Target, an HD/PDEase domain-containing protein: MNIEAIIEFVKDQLENEKTGHDFYHGQRVAHLALKMYLADHPNANKSNRISAIIQAGGYLHDTIDEKVCPDPEKVLAKIKDLLAEVGFEELEIEDIIFTITHMSFSKNIEHHYQLPMSGQYVQDADRIESLGAMGIARAFTYGGKHGNLIYDPAIKPAELVSHEQYRQHEETTINHFYEKLFKLENLMNTAGGKKEAHERTEYMREFVAKFMAEWDV

Starting design, a 65-residue minibinder: GDEEFEAYVSKLLDEIGITFSPEERAAFFEQMADFGYAARAKDAFAQGEPDPEKLKDFLRALAKM

Folding the sequences together gives this model.
Amino acid sequence: MNIEAIIEFVKDQLENEKTGHDFYHGQRVAHLALKMYLADHPNANKSNRISAIIQAGGYLHDTIDEKVCPDPEKVLAKIKDLLAEVGFEELEIEDIIFTITHMSFSKNIEHHYQLPMSGQYVQDADRIESLGAMGIARAFTYGGKHGNLIYDPAIKPAELVSHEQYRQHEETTINHFYEKLFKLENLMNTAGGKKEAHERTEYMREFVAKFMAEWDV
Amino acid sequence: GDEEFEAYVSKLLDEIGITFSPEERAAFFEQMADFGYAARAKDAFAQGEPDPEKLKDFLRALAKM
Repeated sequence: MNIEAIIEFVKDQLENEKTGHDFYHGQRVAHLALKMYLADHPNANKSNRISAIIQAGGYLHDTIDEKVCPDPEKVLAKIKDLLAEVGFEELEIEDIIFTITHMSFSKNIEHHYQLPMSGQYVQDADRIESLGAMGIARAFTYGGKHGNLIYDPAIKPAELVSHEQYRQHEETTINHFYEKLFKLENLMNTAGGKKEAHERTEYMREFVAKFMAEWDV
Repeated sequence: GDEEFEAYVSKLLDEIGITFSPEERAAFFEQMADFGYAARAKDAFAQGEPDPEKLKDFLRALAKM
């Protein structure tokens, strides 16, 4: 399977993205999803067809993200043609497309979409990108870019139950940990995802506890 | 549940002319579970809203892989 053609396409689609949806994020998602899949399936190997589906989903998932793509239907048509040219079968293309169009956190606030097994690894890996040391760095980078306060004890964490509330609520970066990041480990689909997410979440809890101790001096 | 859906799939396989040994059938059903459409088709069946023609198309495509 020619994954390099997919990588070249993704680099072209994401060349100007600077907020954590860049090519390197997609690469880490693809690599982590595959690593977790292989750990959970000791008889599998990275040359099998499911491994290729996982990698394609990981690399491609942000190319149609609403925050970076003005015309996702046009890009999806290009993705379908590319996947067929690379050698994916129609059923495999359907799973890749369903995964990348249904995996986002905002789409899953009110409705939980059941992804194929390959997509579950991609979704887990993508959510895990918000966790751990890299997750801490990304949260404060995003908060600073958007003018969010680091912390304000008068602003309490919110309960988010709809896509609209998620997009419209006022937030501090510390509150984002409580509102979203600490909940992500409970949303893992796979055994590998649960293990990795738990380890990264425990690191973030230690960070927040240290932060609060310093705040309260 | 699972047995009812498997019997339904076996009926559709017969209708499209696909027959398996017991070993081939087990492998086919294992392979089928790898694809997201299989879970969606099972849910549609459980809700009383099956789409037999779309499921037959899926079964034909899977058998050629």

The site on the target takes in the helical residues I50, E90, L91, E92, E94, D95, F98, M117 and S118, along with the loop residues E89, Q114, L115 and P116. It mixes acidic, neutral polar and hydrophobic side chains. All structures and changes in binding described here come from computation, and none has been measured. Each design is made from the best one so far, called the template, and compared with it. The first template is the starting design, which the modelling cannot place reliably on the target.

When G36S is introduced into the template, predicted binding to the target is weakened. The substitution adds a small polar side chain in helix 3 of the binder. Neither the glycine nor the serine version has a dependable bound structure, so there are no contacts to explain the difference. G36 stays.

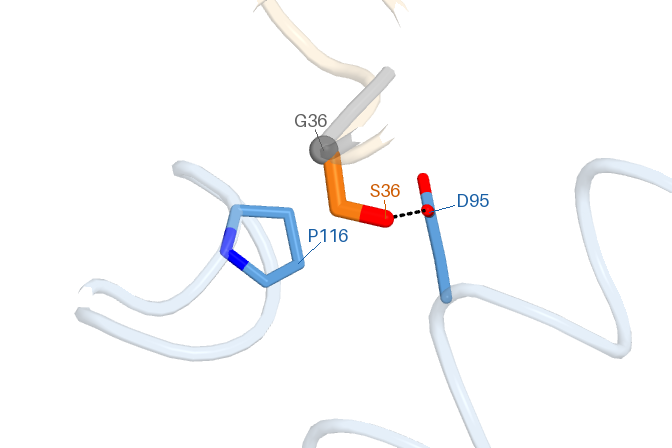
G36S near target D95 and P116, with the old side chain in gray, the new one in orange and target residues in blue. Here and below, any dashes link polar atoms that lie close in one sampled model; the text follows the consensus of the predictions, so the two can differ.

For the A61R variant, the computed strength of binding grows. The binder now takes up a defined position, in which R61, in helix 4, forms salt bridges with target E90 and E94 and lies against E90 and L91. Arginine offers a positive tip for carboxylates and a long aliphatic stem for a neighboring leucine. Alanine has neither the charge nor the reach, which plausibly accounts for the gain. The A61R design becomes the template.

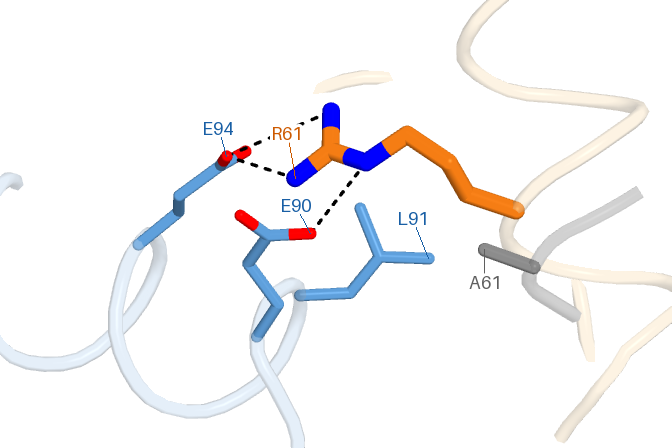
A61R with target E90, L91 and E94.

Versus the template, the A39Q variant is predicted to be the weaker binder. A39, in helix 3, only grazes target Q114, and the longer glutamine finds no lasting contact at all. Two glutamine side chains can hydrogen bond in principle, but no such pairing holds here, and the compact methyl group may simply fit better. A39 is kept.

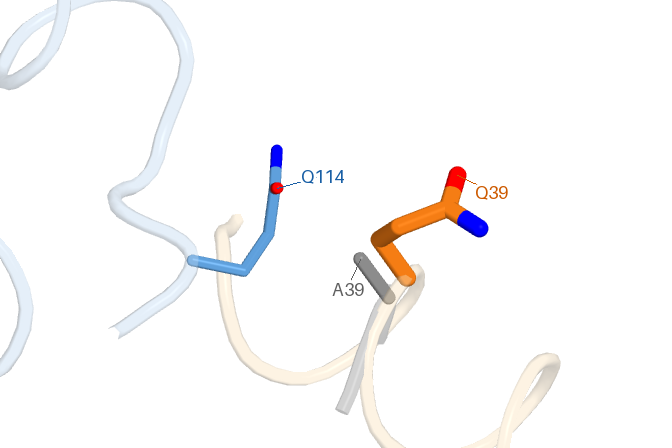
A39Q beside target Q114.

Carrying R40Y, the binder is expected to attach to the target less firmly. R40, also in helix 3, rests against the ring of target F98, whereas the tyrosine has no consistent partner on the target. An aromatic residue might seem a natural match for phenylalanine, but the flexible arginine probably reaches it from an angle that a rigid ring cannot adopt. The template retains R40.

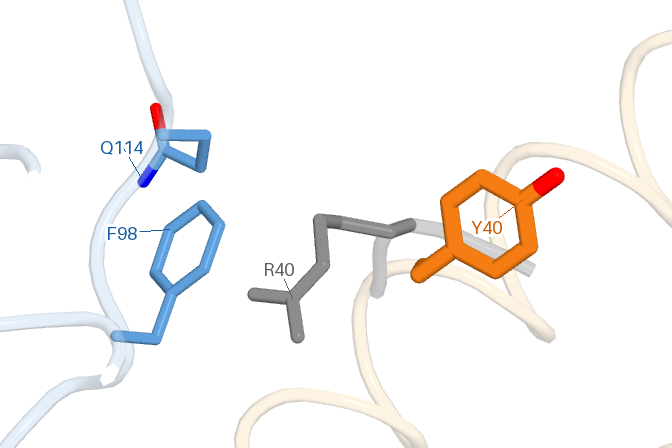
R40Y with target F98 and Q114.

Against the target, the Y37P variant performs far better than the template in the predictions. Contact at this helix 3 position hardly changes, since tyrosine and proline both just brush target D95. The new interactions come from binder R40, which now lies against target Q114 and hydrogen bonds to its backbone. Proline restricts the main chain and is often well tolerated near the start of a helix, so it may set helix 3 in a better position for R40. Removing the bulky tyrosine could also contribute. Y37P is carried forward with A61R.

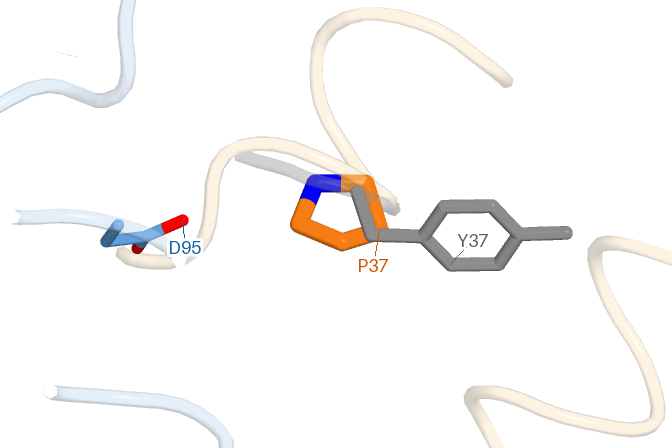
Y37P beside target D95.

When L62F is introduced into the template, modelled binding is greatly weakened. Both leucine and phenylalanine at this helix 4 position sit against target L91. Elsewhere, binder D34 even gains contact with target M117, including a hydrogen bond between their backbones. The contacts therefore do not explain the loss, although the larger ring may fit poorly in a space suited to leucine. L62 stays.

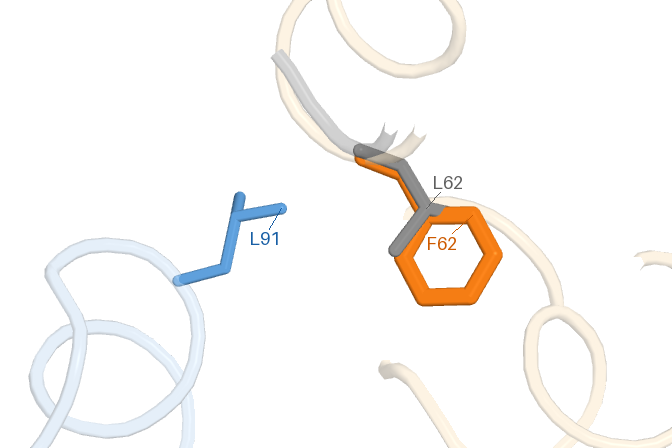
L62F beside target L91.

For the R40A variant, the predicted strength of binding shrinks sharply. In the template, R40 spans target F98 and Q114 and hydrogen bonds to the Q114 backbone. A methyl group can neither cover that distance nor donate the bond, and the binder no longer has a reliable placement. This suggests that R40 anchors helix 3 to the target, and the substitution is dropped.

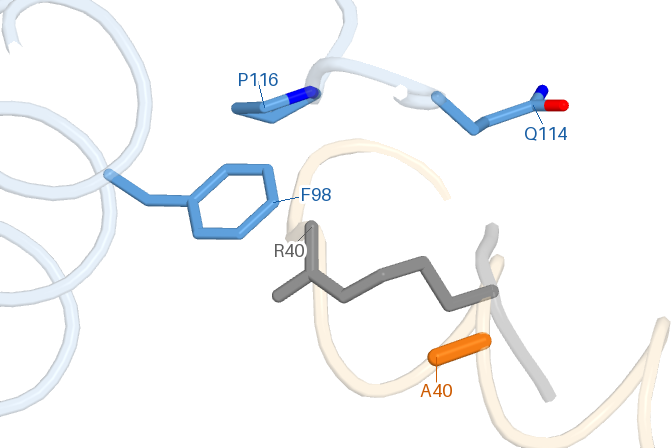
R40A with target F98, Q114 and P116.

Versus the template, the A39E+R61E variant is computed to be much the weaker binder. Beforehand, binder A39 sits against target Q114, while binder R61 pairs with target E90 and E94 and leans on L91. Afterward, no bound arrangement can be trusted. Reversing the charge at position 61 would turn salt bridges into repulsion, and glutamate at 39 brings further negative charge toward an acidic site. Either could do harm, and this design cannot separate their effects. Neither is kept.

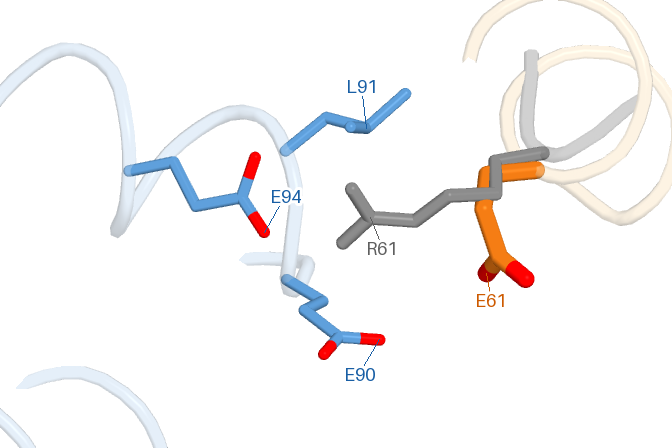
R61E with target E90, L91 and E94.

Carrying D34S+D43Q, the binder is predicted to attach more firmly. In helix 2, D34 touches target I50, while its serine replacement makes a backbone-to-backbone hydrogen bond with target M117. In helix 3, position 43 only skims target Q114, whether it is aspartate or glutamine. The new bond uses main-chain atoms, so any help that serine gives it is indirect. Both substitutions also remove negative charge, which may ease the approach to this surface. Neither can be credited alone, and both enter the template.

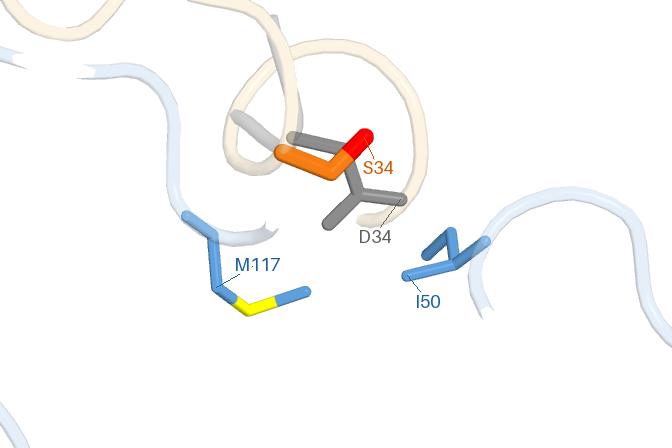
D34S with target I50 and M117.

Against the target, the F35L variant is modelled to perform far worse than the template. F35, in the loop between binder helices 2 and 3, presses on target L91 and E92. Leucine gives up that packing for glancing contact with target D95 and P116, and the backbone bond from binder S34 to target M117 disappears too. The ring appears both to fill this part of the site and to hold the adjacent backbone in place. F35 is retained.

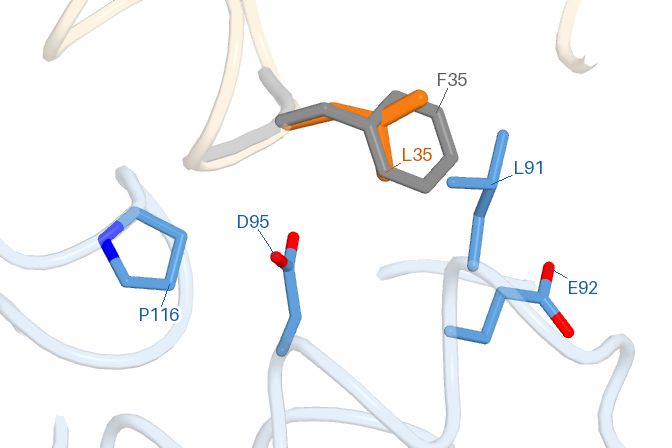
F35L with target L91, E92, D95 and P116.

When R40T is introduced into the template, predicted binding is much weakened. Threonine makes no sustained contact with the target, so the position loses its packing with target F98 and Q114 and its bond to the Q114 backbone. Threonine can donate a hydrogen bond but is probably too short to do so here. Taken with tyrosine and alanine, it points to a need for arginine's combination of length, flexibility and a donor at the tip. R40 stays.

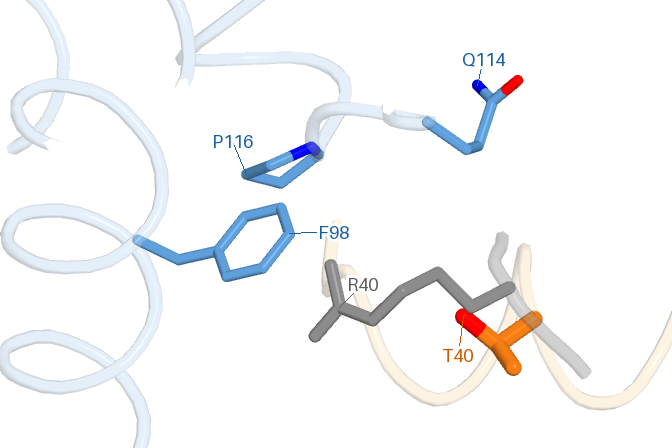
R40T with target F98, Q114 and P116.

For the S34Q+Q43N variant, the expected strength of binding shrinks. Binder Q34 lies against target I50 and M117 but lacks the backbone bond that S34 makes with M117. Binder N43 gains a hydrogen bond to target Q114, which Q43 scarcely reaches. The lost main-chain bond may be worth more than the added contacts, though the two substitutions are not assessed separately. The template keeps S34 and Q43.

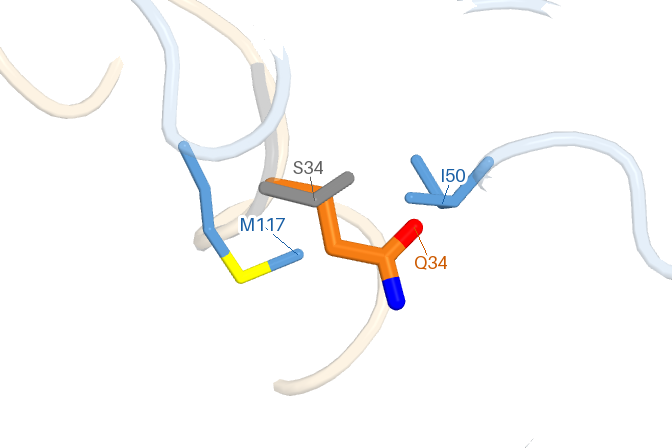
S34Q with target I50 and M117.

Versus the template, the F35I variant is by far the weaker binder in the predictions. With the phenyl ring gone from target L91 and E92, the binder has no well-defined position on the site. Isoleucine, like leucine, is hydrophobic but smaller than phenylalanine and lacks its flat face. The two results suggest that this loop position depends on size and shape as well as hydrophobicity. F35 remains.

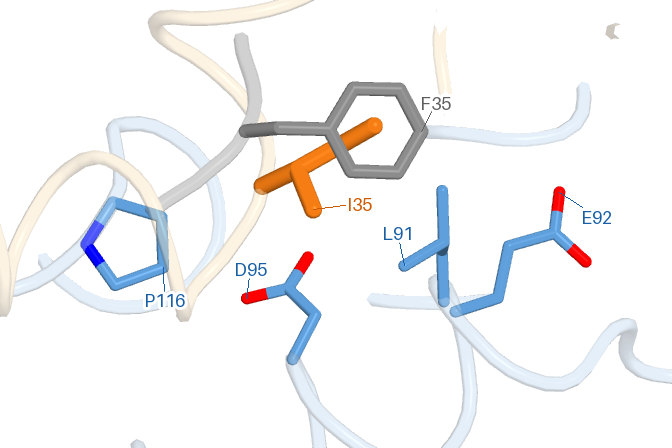
F35I with target L91, E92, D95 and P116.

Carrying G36Y, the binder is expected to attach far less firmly. In the template, the backbone of G36 hydrogen bonds to target D95, which requires helix 3 to come close to the target surface. With tyrosine, the complex cannot be modelled with confidence. A side chain here probably obstructs that close approach, and the substitution is set aside.

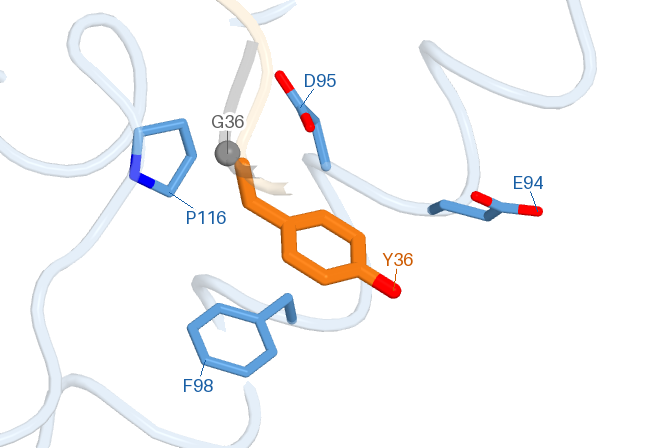
G36Y with target E94, D95, F98 and P116.

Against the target, the G36S variant of the current template is predicted to perform far worse than the template itself. Glycine's backbone bond to target D95 again gives way to an uncertain placement of the whole binder. The direction agrees with G36S in the starting design, and there is now a contact by which to interpret it. Even a small side chain seems too much, either because space is tight or because the backbone needs a conformation that favors glycine. G36 is kept.

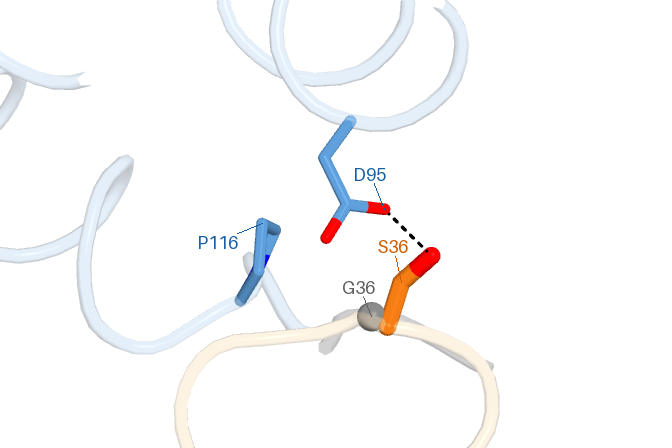
G36S with target D95 and P116.

When F58L is introduced into the template, computed binding is severely weakened. Leucine at this helix 4 position still meets target L91, as phenylalanine does, but binder S34 loses its backbone bond to target M117. The larger ring may support the packing that keeps separate parts of the binder aligned on the target, so preserving the local contact is not enough. F58 stays.

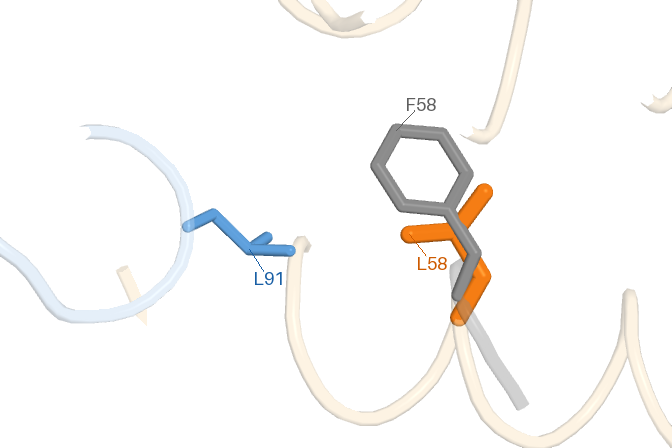
F58L beside target L91.

The best design overall carries D34S+Y37P+D43Q+A61R. It has a confidently modelled interface and is predicted to bind far better than the starting design.

Final sequence: GDEEFEAYVSKLLDEIGITFSPEERAAFFEQMASFGPAARAKQAFAQGEPDPEKLKDFLRRLAKM

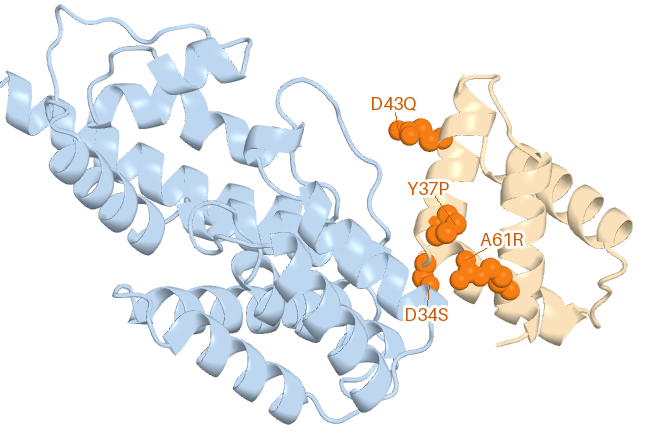
The whole final complex, with the target in pale blue, the binder in pale orange and the side chains that differ from the start as orange spheres.

For this target, the predictions favor a binder that surrounds target L91 with hydrophobic side chains and meets the nearby acids with positive charge. Binder F35, F58, L62 and M65 all gather on L91, with F35 also reaching target E92 and M65 reaching target E89. Shape matters within this group: phenylalanine is preferred at 35 and 58 and leucine at 62, while alternatives to M65 are untested. Arginine at binder position 61 adds to the same packing and forms salt bridges with target E90 and E94.

Across the rest of the site, the predictions favor close backbone contact and a long, flexible anchor. Binder G36 bonds through its main chain to target D95, and binder S34 does likewise with target M117. A small alanine at 39 fits against target Q114, and arginine at 40 links target F98 with the Q114 backbone. Proline at 37 appears to support this arrangement while making little contact itself, and neutral serine and glutamine at 34 and 43 are preferred, as a pair, to aspartates. The changes to avoid in the binder are a side chain at 36, a shorter or aromatic residue at 40, glutamine at 39, exchanges between aromatic and aliphatic residues at 35, 58 and 62, and probably any added negative charge facing the target's acidic helix.